The target was the lipoprotein-releasing system ATP-binding protein LolD from Leptospiraceae: MIRIRNLEKNYRIGSTFVNALKNVSLEVSESQFVTLMGPSGSGKSSLLNILASIDKPDQGSVEVFGFNLNTLTQKELNHYRRSTVGIIFQFFNLLPYLSALENVSLPLYLAGVPTNLAHKRAALCLEMVGLKERILHKPTELSGGEQQRVAIARSIVHNPKLLLADEPTGNLDSDTSHKIMELLLHLRKENGFTLWIVTHNPAIGSLGDLQIHMKDGKMLDES

The starting binder was a 121-residue nanobody: QVQLQESGGGLVQAGGSLRLSCAASRSLSSSTIMNWYRQPPGMQRELVATIIGGGVTEYADSVKGRFTISRDRARNTVYLQMNSLKPEDTGVYYCNAEEIDLFRSRTDNYWGQGTQVTVSS

A model of the two together, with the target as the first chain:
Amino acid sequence: MIRIRNLEKNYRIGSTFVNALKNVSLEVSESQFVTLMGPSGSGKSSLLNILASIDKPDQGSVEVFGFNLNTLTQKELNHYRRSTVGIIFQFFNLLPYLSALENVSLPLYLAGVPTNLAHKRAALCLEMVGLKERILHKPTELSGGEQQRVAIARSIVHNPKLLLADEPTGNLDSDTSHKIMELLLHLRKENGFTLWIVTHNPAIGSLGDLQIHMKDGKMLDES
Amino acid sequence: QVQLQESGGGLVQAGGSLRLSCAASRSLSSSTIMNWYRQPPGMQRELVATIIGGGVTEYADSVKGRFTISRDRARNTVYLQMNSLKPEDTGVYYCNAEEIDLFRSRTDNYWGQGTQVTVSS
Repeated sequence: MIRIRNLEKNYRIGSTFVNALKNVSLEVSESQFVTLMGPSGSGKSSLLNILASIDKPDQGSVEVFGFNLNTLTQKELNHYRRSTVGIIFQFFNLLPYLSALENVSLPLYLAGVPTNLAHKRAALCLEMVGLKERILHKPTELSGGEQQRVAIARSIVHNPKLLLADEPTGNLDSDTSHKIMELLLHLRKENGFTLWIVTHNPAIGSLGDLQIHMKDGKMLDES
Repeated sequence: QVQLQESGGGLVQAGGSLRLSCAASRSLSSSTIMNWYRQPPGMQRELVATIIGGGVTEYADSVKGRFTISRDRARNTVYLQMNSLKPEDTGVYYCNAEEIDLFRSRTDNYWGQGTQVTVSS
């Protein structure tokens, strides 16, 4: 369960004041597929950044699967990221000197998981994304779609309850984008995580169980 | 800012050993990846060894079984033990630190000045 109540977020950039989120309230159930759409500057990235614990709310409350994101200590932040949330970026952000297996193992390495266990889990995740035969390949030996599959496997290797994706197909051609979206939806069904995609693509936006449209820091009503 | 300082290079006979050290000017987090690179004469810089987290290591094929990377977090120092040295190991060795945050699109990357290793036949 994700509960957002009267969320406000403001930024000061020099002398400029930006109201990025204006009184946003929302509930999201477990295992839902959420799409969040809006023009540039609508607040959709700010909301995603708060859910990822990159930014903190200025007012209101944000609770994600029992974590109160308003008041996380550093220890609680580390626990939240290790247990609850995964993130996929538009860019792959793979380490070029590491194999696919090693890239997917990385969150587990950083959490202190022994190498043999990290590799077993990572190999399973790579198989889930269709890369069983390429686990020893480095990013330079992989297509853009294959690199994104590695990034997806890395984002789920620690078994999160919430998977956040910021334009997950924005760097891919249309055929590859379609295949990546099919993969994400399949993984959600199989693993039961809540999937939260920020996108400007109406075709992707229309796939959500809960379709949120934002403008000027507010959620749009049907009025 | 992090400054990295390599030491321990020098001239050594083939079959010999050297131990390189890389001292960091500040404490680095457990999510920092430490690397050793080398640049052979007239060639491009190449990755030699990597250490991640508490001790997960990876090595270039050319140095497996001969080189060992290790990390002393209390002293903010990374070591490269180089055994059974060959003339092909000659080059400038660089220490590199990458601070990784999987929840950001940016990483910080720091390089040392390098230390010369020369292996004579």

The site combined a largely hydrophobic helical stretch of LolD (Leu106, Pro107, Tyr109, Leu110), strand residues including Val85, Ile87 and Phe89, and loops bearing Ile54, Asn93 and Tyr97. Numbering is sequential along each chain, not by an antibody scheme, and all substitutions were in the binder. Structures were modelled and binding effects predicted from them; nothing was measured.

## Candidate 1: Ser105→Asn

Ser105 in CDR3 only grazed target Phe89 and Asn93. With asparagine there, the complex was predicted to form far more readily, and this candidate became the current lead. Asn105 packed against both residues and hydrogen-bonded to target Asn93 and the Phe91 backbone, probably because its amide reached partners that serine could not. Binder Arg104 gained a hydrogen bond to the target Ile54 backbone but approached the like-charged Arg81, which lost its salt bridge to binder Asp101.

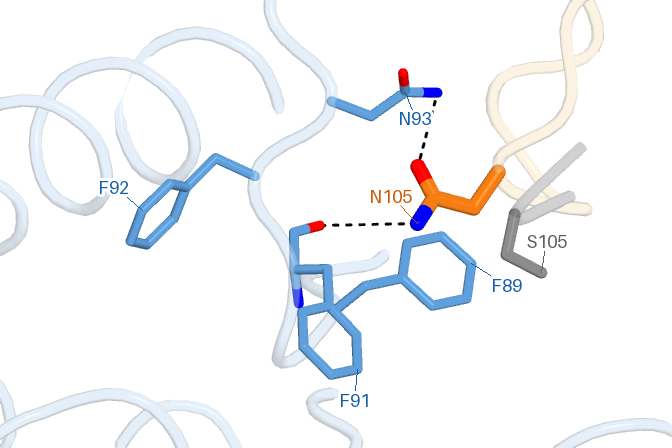
Ser105→Asn, with the old side chain in gray, the new in orange, and target Phe89, Phe91, Phe92 and Asn93 in blue. Throughout, dashed lines are the polar contacts of just the one model drawn; the discussion ignores those that don't recur across predictions.

## Candidate 2: Val56→Phe

Val56 in CDR2 rested against target Tyr109. The phenylalanine variant was predicted to bind far more tightly and was carried forward. Its ring also reached target Glu102 and Thr115, while binder Ile52 gained contacts along the Leu106–Leu110 stretch. Binder Glu58 no longer pressed against target Glu102, so both broader packing and reduced repulsion may have contributed.

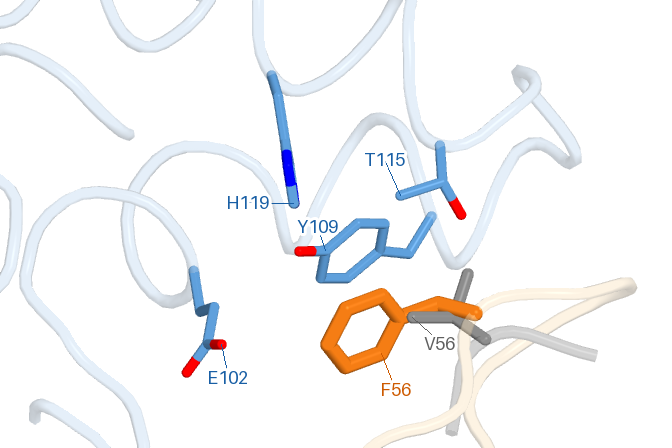
Val56→Phe beside target Glu102, Tyr109, Thr115 and His119.

## Candidate 3: Thr50→Gln and Ile52→Glu

In CDR2, Thr50 brushed target Tyr97, and Ile52 lay against target Leu106, Tyr109 and Leu110. Introducing both substitutions sharply lowered predicted binding, and the lead stood. No reliable bound arrangement emerged. Burying a carboxylate among hydrophobic residues was a plausible cause, although the two effects could not be separated.

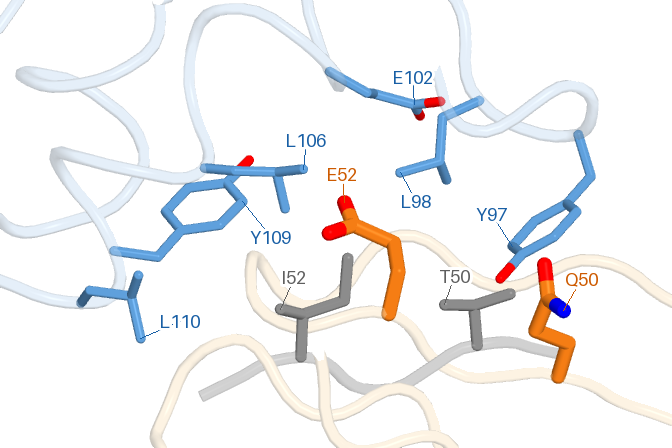
Thr50→Gln and Ile52→Glu near target Tyr97, Leu106, Tyr109 and Leu110.

## Candidate 4: Ser30→Arg and Leu102→Ile

Ser30 in CDR1 scarcely met target Leu110, whereas Leu102 in CDR3 packed against target Pro107 and Arg154. Taken together, the substitutions appeared to disfavor modelled binding strongly and were dropped. The binder could not be placed with confidence. Isoleucine's branching near the backbone may have fitted poorly, but the bulky, charged arginine could also have been responsible.

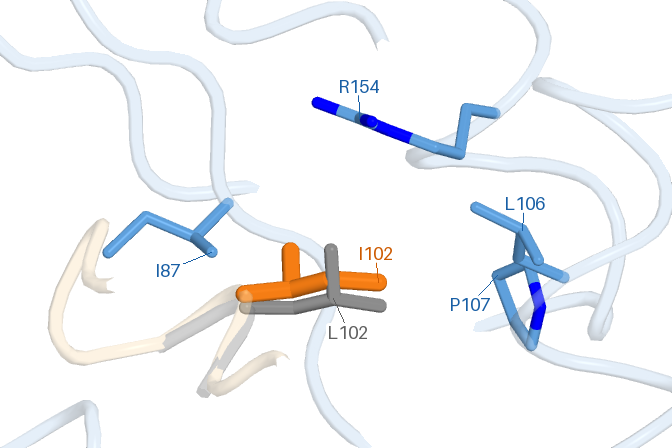
Leu102→Ile among target Ile87, Leu106, Pro107 and Arg154.

## Candidate 5: Ile52→Val

Ile52 contacted target Leu106, Tyr109 and Leu110. With valine in its place, the complex was expected to form far less readily, so isoleucine stayed. Val52 reached only Tyr109, and binder Phe56 lost target Thr115. A side chain one carbon shorter apparently could not span this hydrophobic patch.

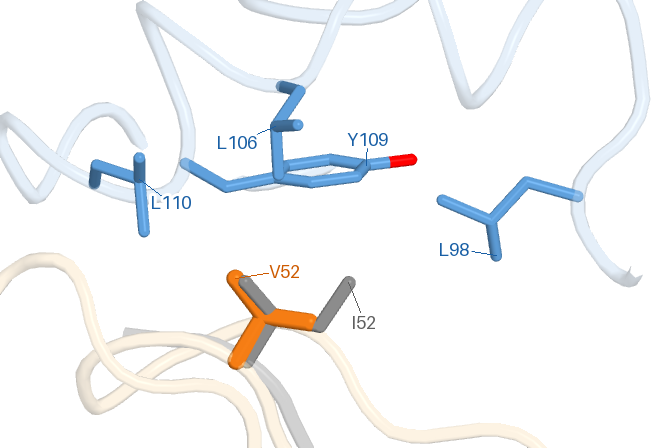
Ile52→Val facing target Leu98, Leu106, Tyr109 and Leu110.

## Candidate 6: Ser30→Asp and Glu98→Gln

Ser30 lay at the margin of target Leu110, while Glu98 in CDR3 packed against and hydrogen-bonded to target Tyr97. The double variant was predicted to bind more tightly and became the current lead. Both new residues kept the old contacts, and binder Arg104 no longer sat near target Arg81. Relief of that repulsion, or easier burial of a neutral amide, may have helped, but neither substitution could be credited alone.

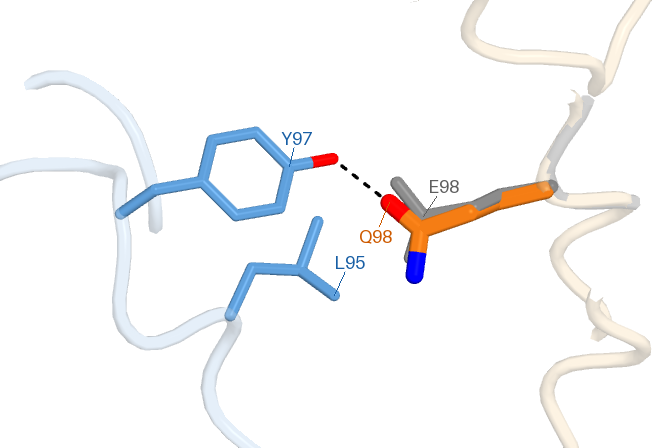
Glu98→Gln beside target Leu95 and Tyr97.

## Candidate 7: Phe56→Val

Phe56 now covered target Glu102, Tyr109, Thr115 and His119. Restoring valine greatly lowered computed binding, and the ring was retained. Val56 touched only Tyr109 and Thr115, binder Glu58 returned against target Glu102, and binder Ile52 and Ile100 each lost some packing. This supported the inference that the large ring also helped seat its neighbours.

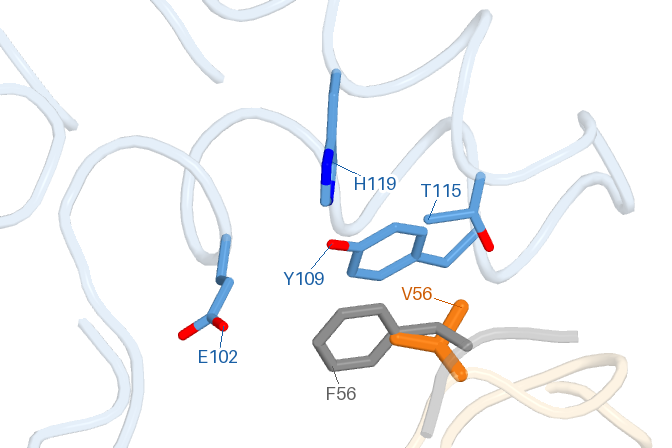
Phe56→Val against target Glu102, Tyr109, Thr115 and His119.

## Candidate 8: Asn105→Tyr

Asn105 packed against target Phe89 and Asn93, hydrogen-bonding to the latter and to the Phe91 backbone. On its own, tyrosine appeared strongly unfavorable to predicted binding and was not kept. Tyr105 retained only packing with Asn93. Binder Asp101 regained its salt bridge to target Arg81, but this apparently could not replace the compact amide's hydrogen bonds.

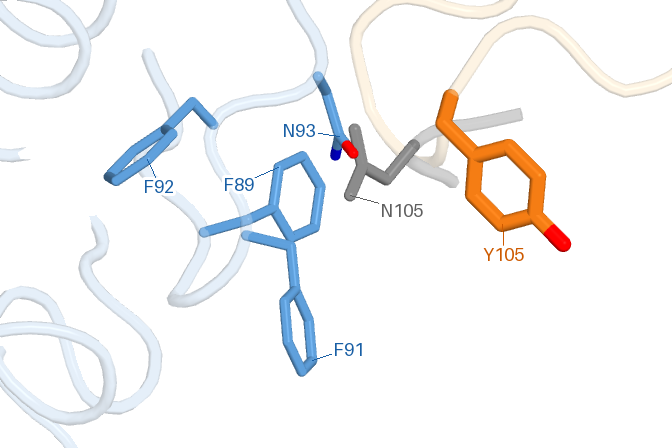
Asn105→Tyr near target Phe89, Phe91, Phe92 and Asn93.

## Candidate 9: Phe103→Tyr

Phe103 in CDR3 nestled among target Ile54, Arg81, Val85 and Ile87. With tyrosine, the complex was predicted to form about as readily, leaving the lead unchanged. Tyr103 hydrogen-bonded to target His158 and the backbones of Arg81 and Val85, but lost Ile54. The new bonds may merely have repaid that loss and the cost of stripping water from the hydroxyl.

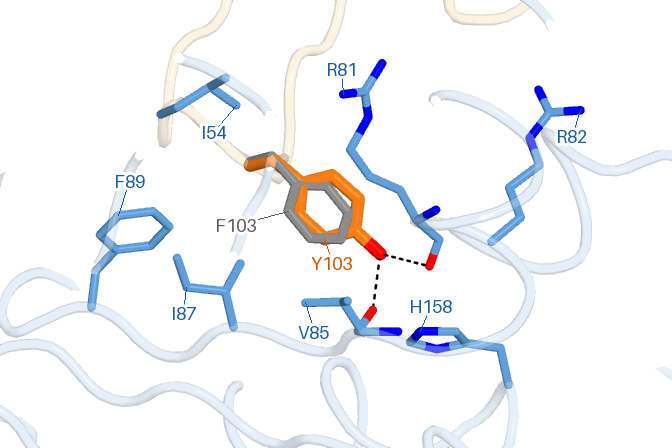
Phe103→Tyr among target Ile54, Arg81, Val85, Ile87 and His158.

## Candidate 10: Asp30→Leu and Arg104→Tyr

Asp30 grazed target Leu110, while Arg104 in CDR3 lay against target Ile54 and hydrogen-bonded to its backbone. This variant was predicted to bind far more loosely and was set aside. Modelling gave no trustworthy complex. Losing the arginine's hold on the loop was one possible explanation, though an effect of Leu30 could not be excluded.

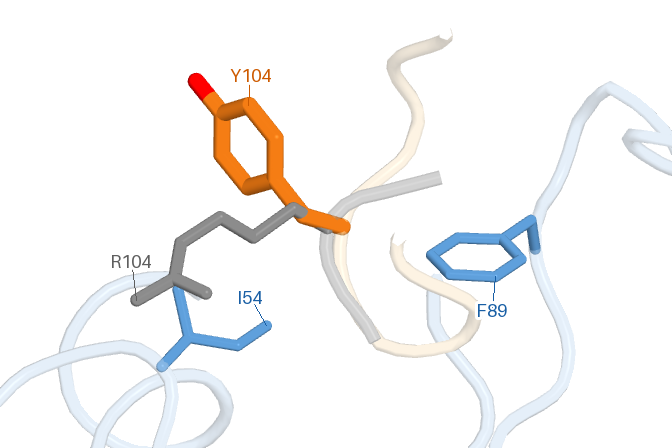
Arg104→Tyr beside target Ile54 and Phe89.

## Candidate 11: Ile33→Met

Ile33 in CDR1 made only glancing contact with target Leu95, Tyr97 and Leu106. Introducing methionine lowered predicted binding steeply, so the lead stood. Met33 packed against target Tyr97, but binder Gln98 ceased to, and binder Ile100 shifted from target Leu95 to Leu106. The longer chain probably disturbed neighbours that were already well placed.

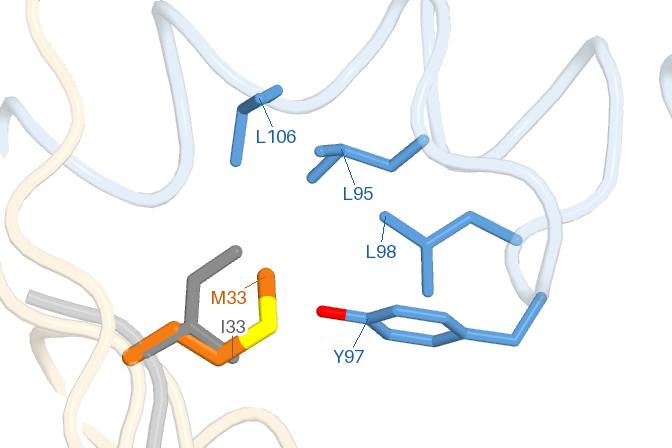
Ile33→Met near target Leu95, Tyr97, Leu98 and Leu106.

## Candidate 12: Asp30→Gly and Gly53→Pro

Asp30 and the CDR2 residue Gly53 lightly touched target Leu110 and Tyr109, respectively. As a pair, the substitutions appeared to disfavor computed binding heavily and were discarded. Binder Pro53 and Ser31 gained packing with target Leu110, but binder Ile100 lost it, and Ile52 lost target Leu106. Either substitution could have reshaped its loop, since proline restricts the backbone and glycine frees it.

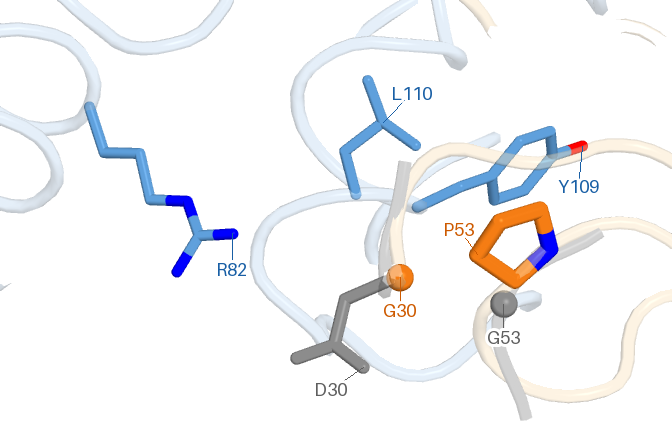
Asp30→Gly and Gly53→Pro with target Arg82, Tyr109 and Leu110.

## Candidate 13: Arg106→Lys

Arg106 in CDR3 only skimmed target Asn93. With lysine, the complex was expected to form about as readily, and arginine remained. Lys106 made the same marginal contact, although binder Ile100 lost target Leu110. The exchange probably mattered little because it preserved the charge at a peripheral position.

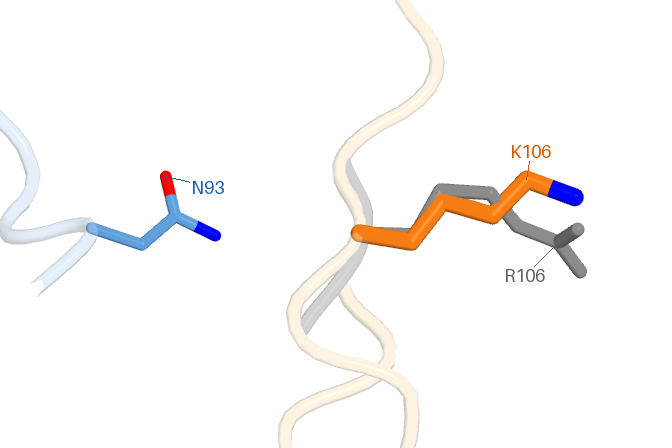
Arg106→Lys beside target Asn93.

## Candidate 14: Ile52→Met

In the current lead, Ile52 sat against target Leu98, Leu106 and Tyr109. The methionine variant was predicted to bind much more loosely and was not adopted. Met52 kept Leu106 and Tyr109 but lost Leu98. Together with the valine result, this suggested that hydrophobicity alone was insufficient and that isoleucine's size and branched shape both mattered.

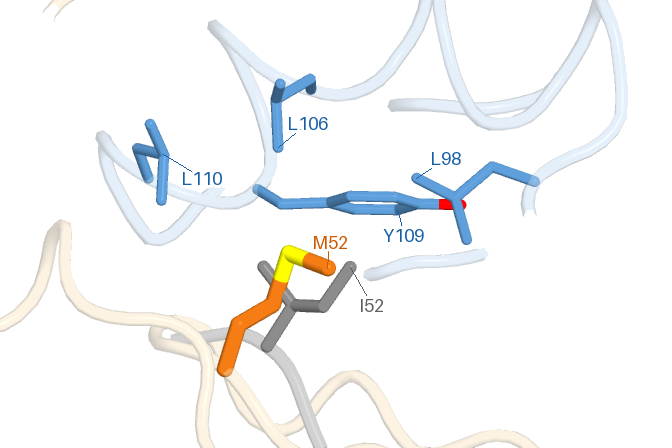
Ile52→Met facing target Leu98, Leu106, Tyr109 and Leu110.

## Candidate 15: Phe56→Leu and Ile100→Asn

Phe56 contacted target Glu102, Tyr109, Thr115 and His119, while Ile100 in CDR3 bridged target Leu95 and Leu110. Introducing both substitutions severely lowered predicted binding, and neither was kept. No dependable binding geometry was obtained. Removing the ring, placing a polar amide between two leucines, or both could have accounted for this.

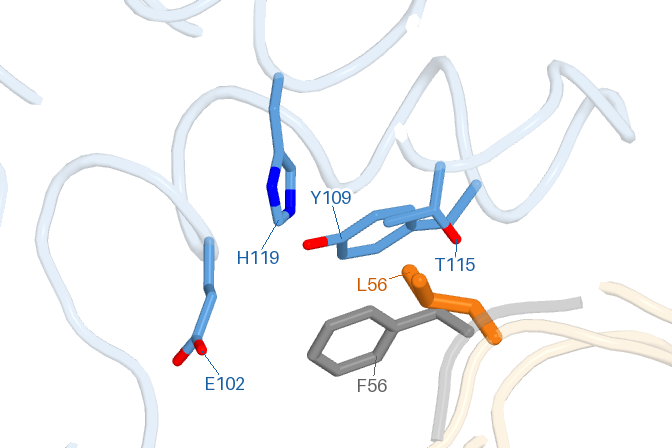
Phe56→Leu, overlaid on the earlier design's pose, with target Glu102, Tyr109, Thr115 and His119.

## Candidate 16: Phe56→Leu and Leu102→Ser

Phe56 occupied the same patch around target Tyr109, and binder Leu102 rested on target Pro107 and Arg154. In combination, the substitutions appeared strongly unfavorable to modelled binding, and the lead was unchanged. The binder's placement was again uncertain. Small, polar serine may have left a gap, but Leu56 was never examined alone, so the loss could not be apportioned.

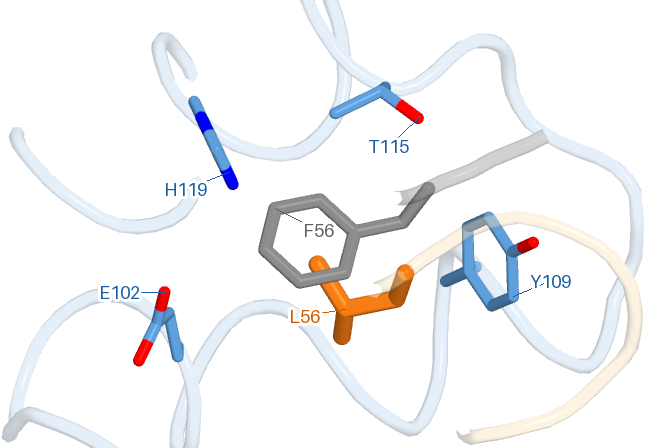
Phe56→Leu near target Glu102, Tyr109, Thr115 and His119.

## The resulting design

The best design was candidate 6, which carried Ser30→Asp, Val56→Phe, Glu98→Gln and Ser105→Asn: QVQLQESGGGLVQAGGSLRLSCAASRSLSDSTIMNWYRQPPGMQRELVATIIGGGFTEYADSVKGRFTISRDRARNTVYLQMNSLKPEDTGVYYCNAQEIDLFRNRTDNYWGQGTQVTVSS

Its interface was modelled with confidence, and it was predicted to bind far better than the starting nanobody.

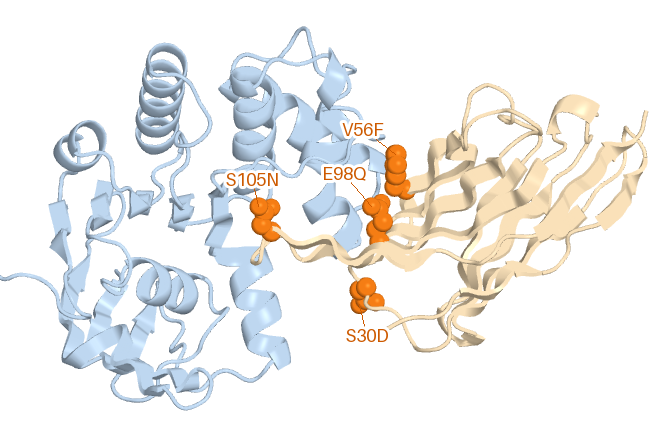
The final complex, with the target in pale blue, the binder in pale orange and side chains differing from the start as orange spheres.

## What the predictions favored

The clearest predicted gains came from a compact amide at binder position 105, hydrogen-bonding to the target's Phe91–Asn93 loop, and an aromatic ring at 56, spreading across target Glu102, Tyr109, Thr115 and His119. At binder position 52, isoleucine was strongly preferred to valine or methionine against the hydrophobic helix.

The modelled interface also rested on hydrophobic binder residues Ile100 and Leu102, on Arg104 against target Ile54, and on binder Asn35, Leu47 and Gln98 around target Tyr97, although none of these was varied alone. Binder position 103 accepted phenylalanine or tyrosine, and 106 accepted arginine or lysine. No separate preference was established at position 30.

The predictions argued against shrinking binder residues 52 or 56, placing a bulky ring at 105, or putting methionine at 33. Less certainly, because the substitutions were paired, they disfavored polar or charged residues at 52, 100 and 102, and proline at 53. Added contacts alone did not ensure better predicted binding, particularly where existing hydrophobic packing was lost.